Q: What is the target, and what is the starting binder?
The target is a NUDIX hydrolase from the TACK group of archaea, possibly one domain of it: MSEFGSLIDSRRIYDGRVIGLRVDRIRLPSGEVFDREVVEHRGAVAMLPLLDDGRLLLIRQYRHPVGKILLEIPAGTLSDGETPEHCARRELVEETGYTADDLEELFSCFLAPGYSSEKIHLFLATRLRKVGGNPEIDEFIRLEPTTLEDAEKMIEKGEILDAKTISAIAYFLLTR
The starting nanobody, numbered sequentially along its chain, is: EVQLVESGGGLVQAGGSLRLSCVASGIGSDLYLMAWYRQPPGNERDWVATILDDKLWYADSVKGRFTVSRDNAKNTLYLQMNSLEPEDTATYYCWDILNVIWGQGTLVTVSS

The two are predicted to dock like this:
Amino acid sequence: MSEFGSLIDSRRIYDGRVIGLRVDRIRLPSGEVFDREVVEHRGAVAMLPLLDDGRLLLIRQYRHPVGKILLEIPAGTLSDGETPEHCARRELVEETGYTADDLEELFSCFLAPGYSSEKIHLFLATRLRKVGGNPEIDEFIRLEPTTLEDAEKMIEKGEILDAKTISAIAYFLLTR
Amino acid sequence: EVQLVESGGGLVQAGGSLRLSCVASGIGSDLYLMAWYRQPPGNERDWVATILDDKLWYADSVKGRFTVSRDNAKNTLYLQMNSLEPEDTATYYCWDILNVIWGQGTLVTVSS
Repeated sequence: MSEFGSLIDSRRIYDGRVIGLRVDRIRLPSGEVFDREVVEHRGAVAMLPLLDDGRLLLIRQYRHPVGKILLEIPAGTLSDGETPEHCARRELVEETGYTADDLEELFSCFLAPGYSSEKIHLFLATRLRKVGGNPEIDEFIRLEPTTLEDAEKMIEKGEILDAKTISAIAYFLLTR
Repeated sequence: EVQLVESGGGLVQAGGSLRLSCVASGIGSDLYLMAWYRQPPGNERDWVATILDDKLWYADSVKGRFTVSRDNAKNTLYLQMNSLEPEDTATYYCWDILNVIWGQGTLVTVSS
């Protein structure tokens, strides 16, 4: 029995297109039994696209769970068997109509590990090339090139509220 | 390793038609996200067209004249070029965006 408990039962509550939900029953070495709710997710990528003039190529996207249009970096969920790099290249084209000659993984992180398995791989995308027209994932996606200075101010003022976007911009500013 | 080989280029008179082929070989290429670029003599490469799954995009300069298609059974990407103009003269490249692989190019010369 591991220090962090042993799985004694696992019940799938929901199996959807994007997430699964299960409840795991855990027995601690002490004998105590706890239920843990787990949101299952295949993982995601996000891309910080840097235009040649130094602006970030951000998008405005409606997010139904919070009922708001958020200013974000482009992102998407991994498909089965897809590498993070292939996903990043695909999602960047789908959401912005641009590809990047250089795509560098910056870091990865868990977005909400208290209840979700979602891990996101963040990339820096540079030397952007236009290779398409308007994205077709969501009718509410709009491109919004943004200077680094303005992005920093928007984070300070609470105008950028998306965690992966804040993390990528802050990391870039810290490590440049 | 994925390799791309373009063919079908040549000399054609203005107003004519030509079909380019891009054959992909090797493990990992399924032609899911592909583009055509062209490089006019002495100039930089210009984007021509992109296919992502079943979605197609075209540069304004070729829209309505060029058509991209794909034959997955032959692992081949096509560029049908109609109503050719001298400004279409270039070396045409296919590009596998996901695998970051360029073809060697095929020259198209459009005479007036």

A: The site on the enzyme includes helical residues H86, R89, R90, V93 and E94, strand residues T99 and R129, and the V131–G133 loop. All structures and binding effects here are computed from modelled interfaces, not measured.

Q: What does D53G/W95N do, in CDR2 and CDR3?

A: It is predicted to bind better and becomes the template. Binder W95 lay against target T99 and R129, whereas N95 hydrogen-bonds to R129. Binder Y37 gains a hydrogen bond to that arginine too, and W102 packs against it. Position 53 has no stable contact either way, but the two substitutions are not separated.

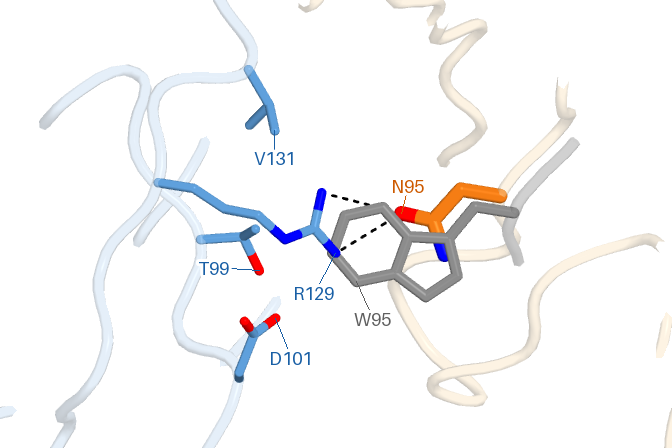
W95N near target T99, R129 and V131, with the old side chain gray, the new one orange and target residues blue. Dashes in these pictures mark polar contacts in a single prediction; the text goes by what most predictions agree on, which may be fewer bonds.

Q: And W57F in CDR2?

A: The calculation disfavors it. Both rings rest on target G132 and G133, so the contacts alone give no reason. The smaller ring may cover that loop less well.

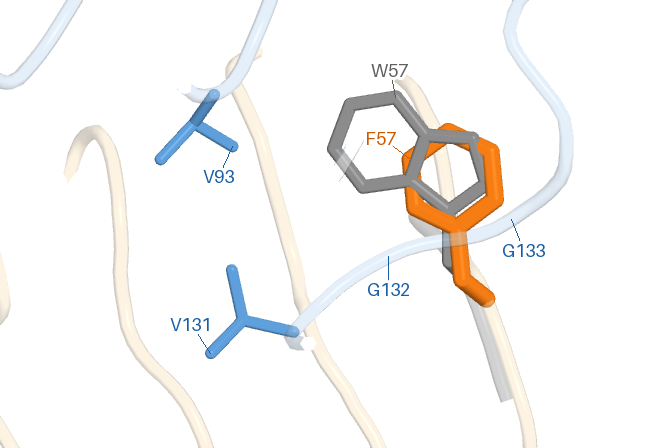
W57F beside target V93 and V131–G133.

Q: What about L33D in CDR1?

A: It is predicted to bind far worse. Leucine packs on target V93, while aspartate only grazes H86, and binder Y37 loses its contact with target V131. A short, charged side chain is probably a poor partner for the nonpolar valine.

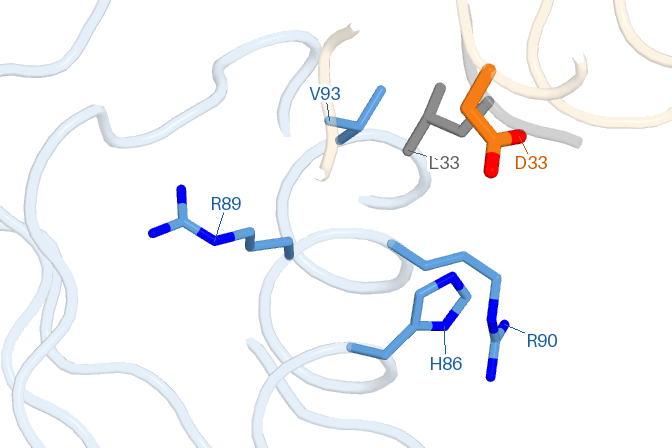
L33D with target H86, R89, R90 and V93.

Q: How does N99L fare in CDR3?

A: It is disfavored. The binder's asparagine brushes target H86, and leucine finds no lasting partner. Losing a polar group near the histidine may matter, though the original contact is faint.

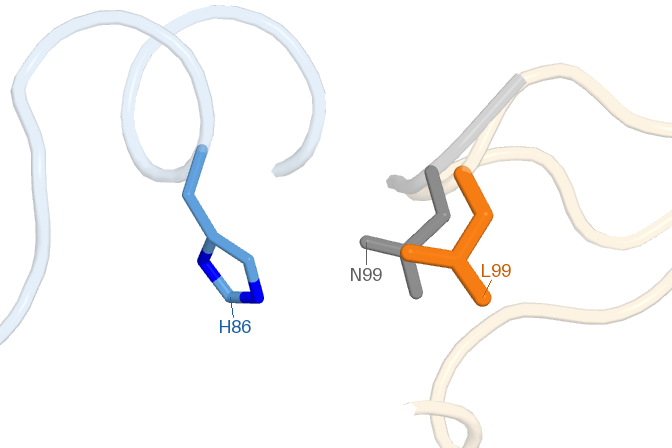
N99L near target H86.

Q: What happens with I97V in CDR3?

A: This candidate is predicted to bind better and is the new template. Isoleucine touches target T99 and V131; valine, one carbon smaller, keeps only T99. Binder Y37 also leaves V131. Lost contacts do not explain a gain, though valine may fit the space more easily.

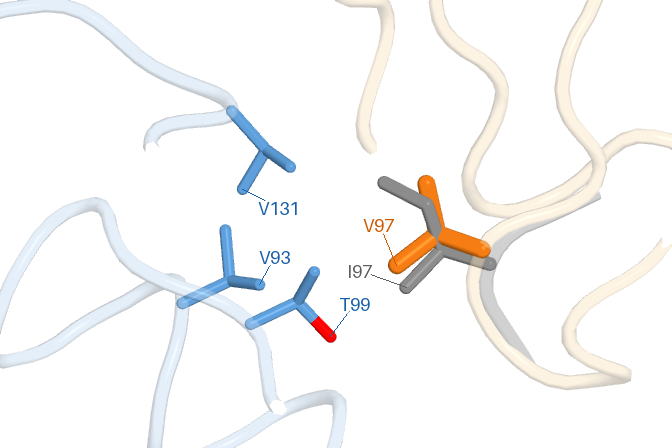
I97V among target V93, T99 and V131.

Q: And L98R/N99F, both in CDR3?

A: The calculation strongly disfavors the pair. Binder L98 packs across target H86, R89 and R90, whereas arginine keeps only R90, bringing two positive charges together. F99 replaces this template's hydrogen bond to H86 with packing. Binder Y37 and N95 lose hydrogen bonds to target K130 and R129, so the disruption seems to spread.

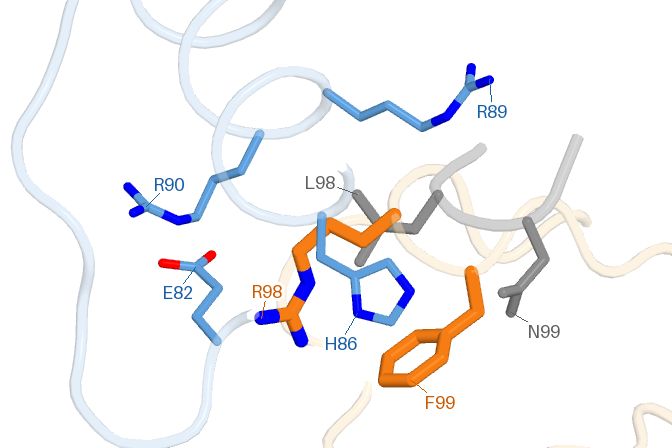
L98R/N99F with target E82, H86, R89 and R90.

Q: What about N95D/L98S in the same loop?

A: Predicted binding is much worse. D95 turns the hydrogen bond with target R129 into a salt bridge, and binder K55 gains another with target E94. However, serine hardly reaches H86 and R89, and binder N99 loses its bond to H86. Lost helix coverage plausibly outweighs the new charge pairs.

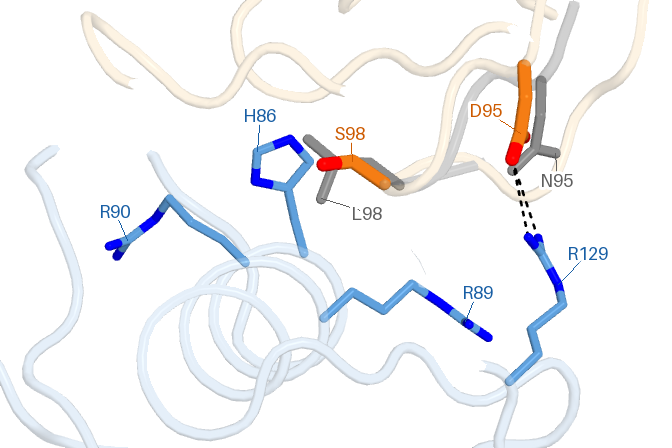
N95D/L98S with target H86, R89, R90 and R129.

Q: How does W57Q/L98Y fare, in CDR2 and CDR3?

A: It is favored by the calculation and becomes the template. Y98 retains leucine's packing on target H86, R89 and R90 and adds a backbone hydrogen bond with R89. Q57 trades tryptophan's packing on V93, G132 and G133 for a hydrogen bond to the G133 backbone, which glycine leaves accessible. Binder W47 gains contact with G133, while N99 and V100 lose contacts on the helix. Either substitution could be responsible.

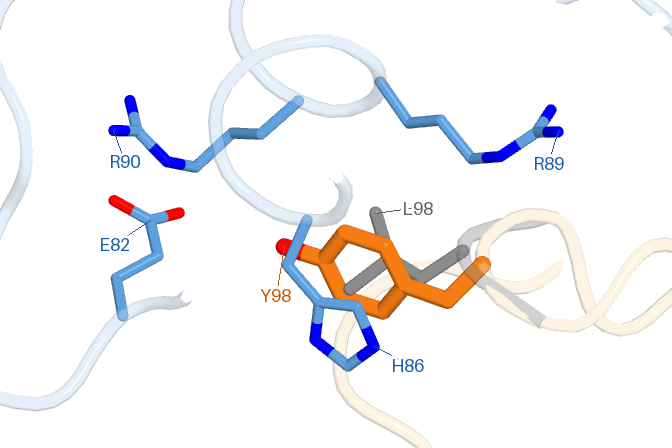
L98Y against target E82, H86, R89 and R90.

Q: What does Y32W/Y98R do, in CDR1 and CDR3?

A: It is predicted to bind worse. W32 packs on target R90, which Y32 only skims. R98 forms a salt bridge with target E82 and keeps H86, but gives up R89 and R90. That lost coverage may be the cost.

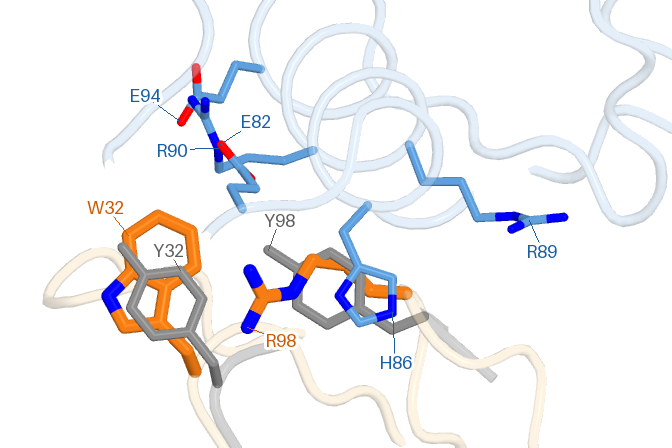
Y32W/Y98R with target E82, H86, R89, R90 and E94.

Q: And L52I/V97T, in CDR2 and CDR3?

A: The pair is heavily disfavored. Position 52 shifts from target E94 to R90 and V93. Threonine keeps valine's contact with target T99 but replaces a methyl group with a hydroxyl. Either the shift or the added polarity could be at fault.

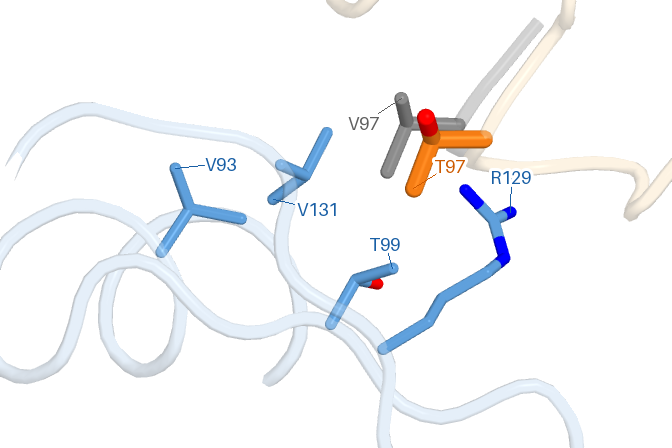
V97T among target V93, T99, R129 and V131.

Q: What about L52D/Y98R, in those same loops?

A: The prediction is worse binding. Replacing leucine with aspartate sets a negative charge against target E94. R98 again pairs with E82 while abandoning R89 and R90. Both candidates with Y98R fall behind, although neither isolates it.

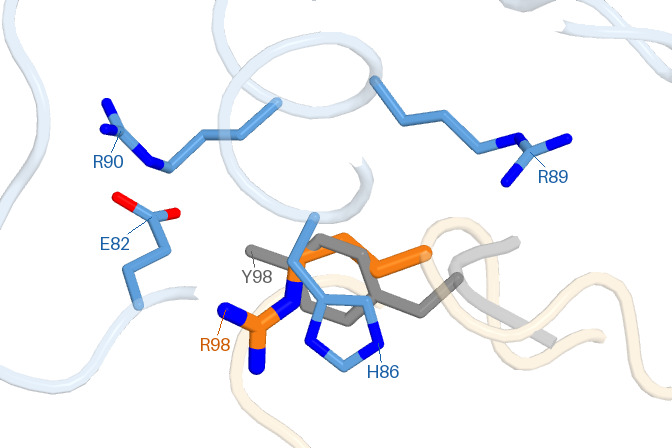
Y98R with target E82, H86, R89 and R90.

Q: How does Y32R fare in CDR1?

A: Predicted binding is about the same, so the template stays. Tyrosine only skims target R90 and arginine makes no stable contact, suggesting that this position contributes little.

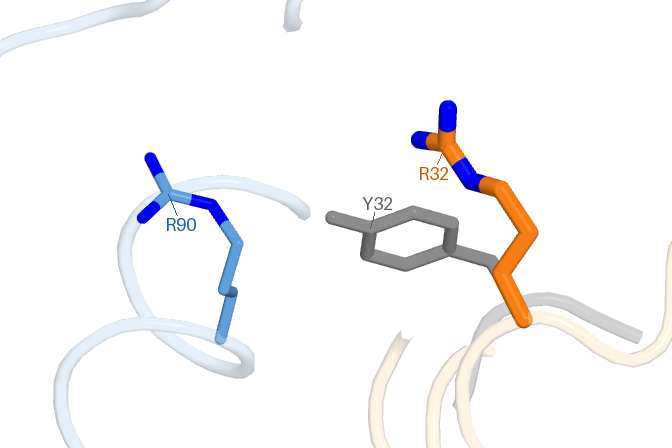
Y32R near target R90.

Q: And Q57E in CDR2?

A: The calculation disfavors it. Glutamate keeps the hydrogen bond to the target's G133 backbone and adds packing on G132. Its charge may be the problem, since target E136 and D138 lie just along the chain, but the contacts do not establish that.

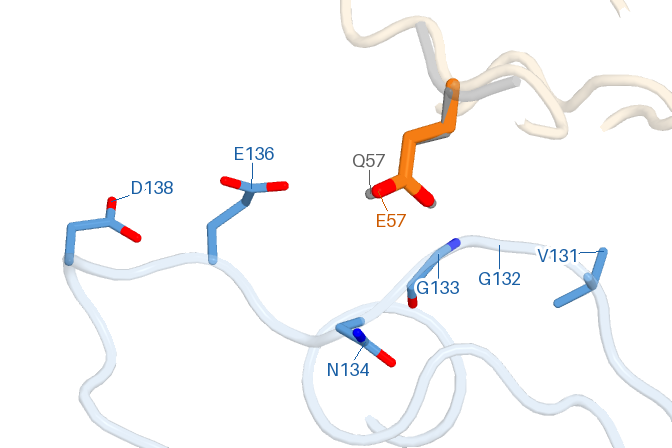
Q57E with target V131–N134, E136 and D138.

Q: What does T50L do in CDR2?

A: The calculation is essentially indifferent, and T50 is kept. Threonine packs on target V131 and hydrogen-bonds to its backbone; leucine only grazes V93, V131 and G132. New packing by binder Y37 on V131 and L52 on V93 may compensate.

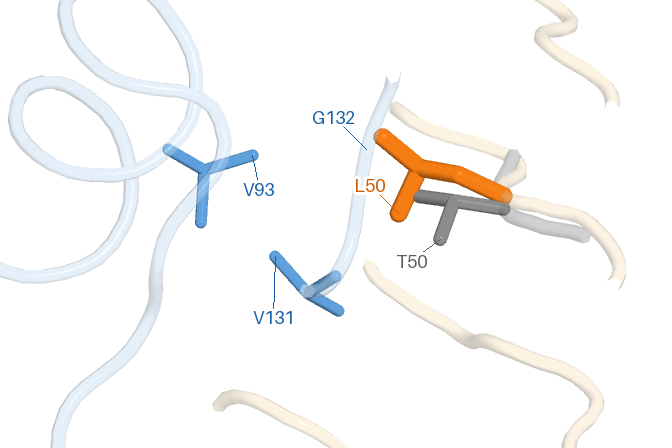
T50L beside target V93, V131 and G132.

Q: What about L33F/T50I, in CDR1 and CDR2?

A: It is predicted to bind far worse. In the template these positions meet target V93 and V131, but this candidate has no reliable modelled placement, so its contacts cannot be read. Crowding by the larger side chains is only a guess.

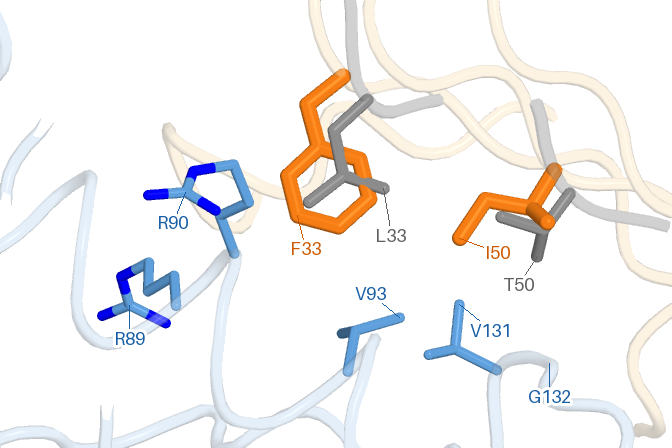
L33F/T50I with target R89, R90, V93, V131 and G132.

Q: How does V97A fare in CDR3?

A: It is strongly disfavored. Alanine still touches target T99, as valine does, but probably leaves space unfilled. Since isoleucine also trails valine, the position appears to prefer an intermediate size.

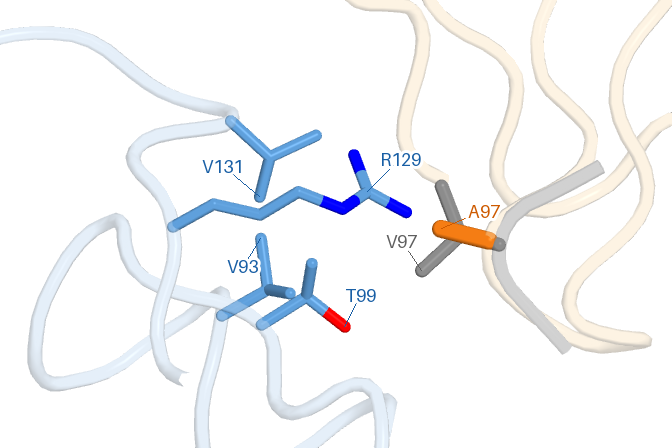
V97A among target V93, T99, R129 and V131.

Q: And L52Y in CDR2?

A: Predicted binding is much worse. Tyrosine keeps leucine's packing on target E94, adds a hydrogen bond to it and reaches V93. These extra contacts leave the result unexplained, though the ring may be awkward to accommodate.

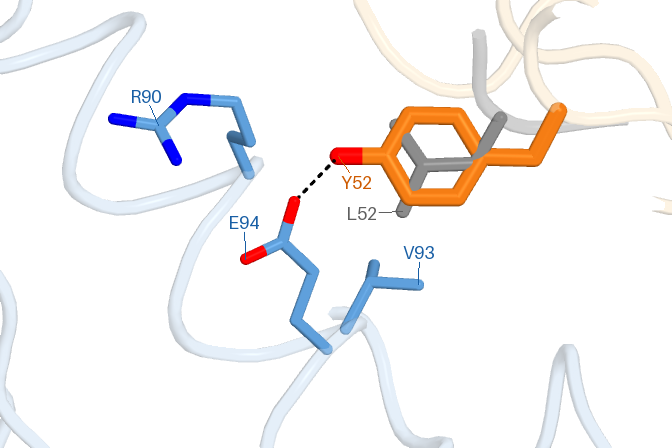
L52Y against target R90, V93 and E94.

Q: Which design is best overall?

A: The template carrying D53G/W57Q/W95N/I97V/L98Y, which is predicted to bind far better than the start, with a confidently modelled interface. Its sequence is: EVQLVESGGGLVQAGGSLRLSCVASGIGSDLYLMAWYRQPPGNERDWVATILGDKLQYADSVKGRFTVSRDNAKNTLYLQMNSLEPEDTATYYCNDVYNVIWGQGTLVTVSS

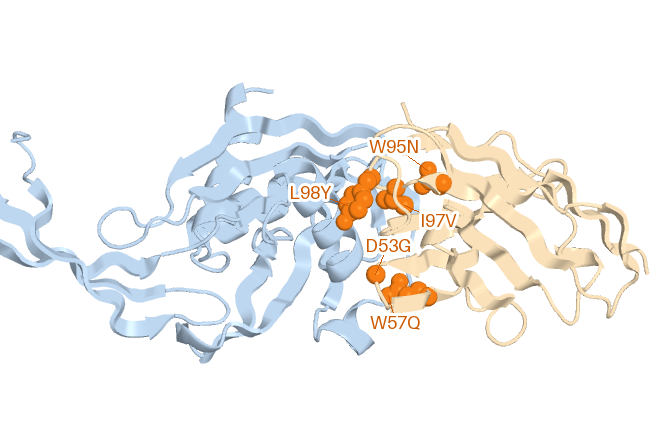
The final complex, with the target pale blue, the binder pale orange and side chains that differ from the start as orange spheres.

Q: What does this target want from a binder?

A: On the helix, the predictions favor a large uncharged side chain at binder position 98, such as tyrosine, spanning target H86, R89 and R90. They also favor leucines at 33 and 52, against target V93 and E94.

On the strands, they favor valine at binder 97 against target T99. The best design surrounds target R129 with hydrogen bonds from N95 and Y37 and packing from W102. Along the target's V131–G133 loop, binder W47 packs while T50 and Q57 hydrogen-bond to the backbone, with neutral glutamine preferred to glutamate. Binder positions 32 and 50 each tolerate the one substitution tried alone.

The predictions argue against aspartate at binder 33, tyrosine at 52, phenylalanine or glutamate at 57, alanine at 97 and leucine at 99. Arginine or serine at 98 and aspartate at 52 also look unfavorable, though they appear only in pairs. An added salt bridge or hydrogen bond is no guarantee of better predicted binding, especially when packing on the helix is lost.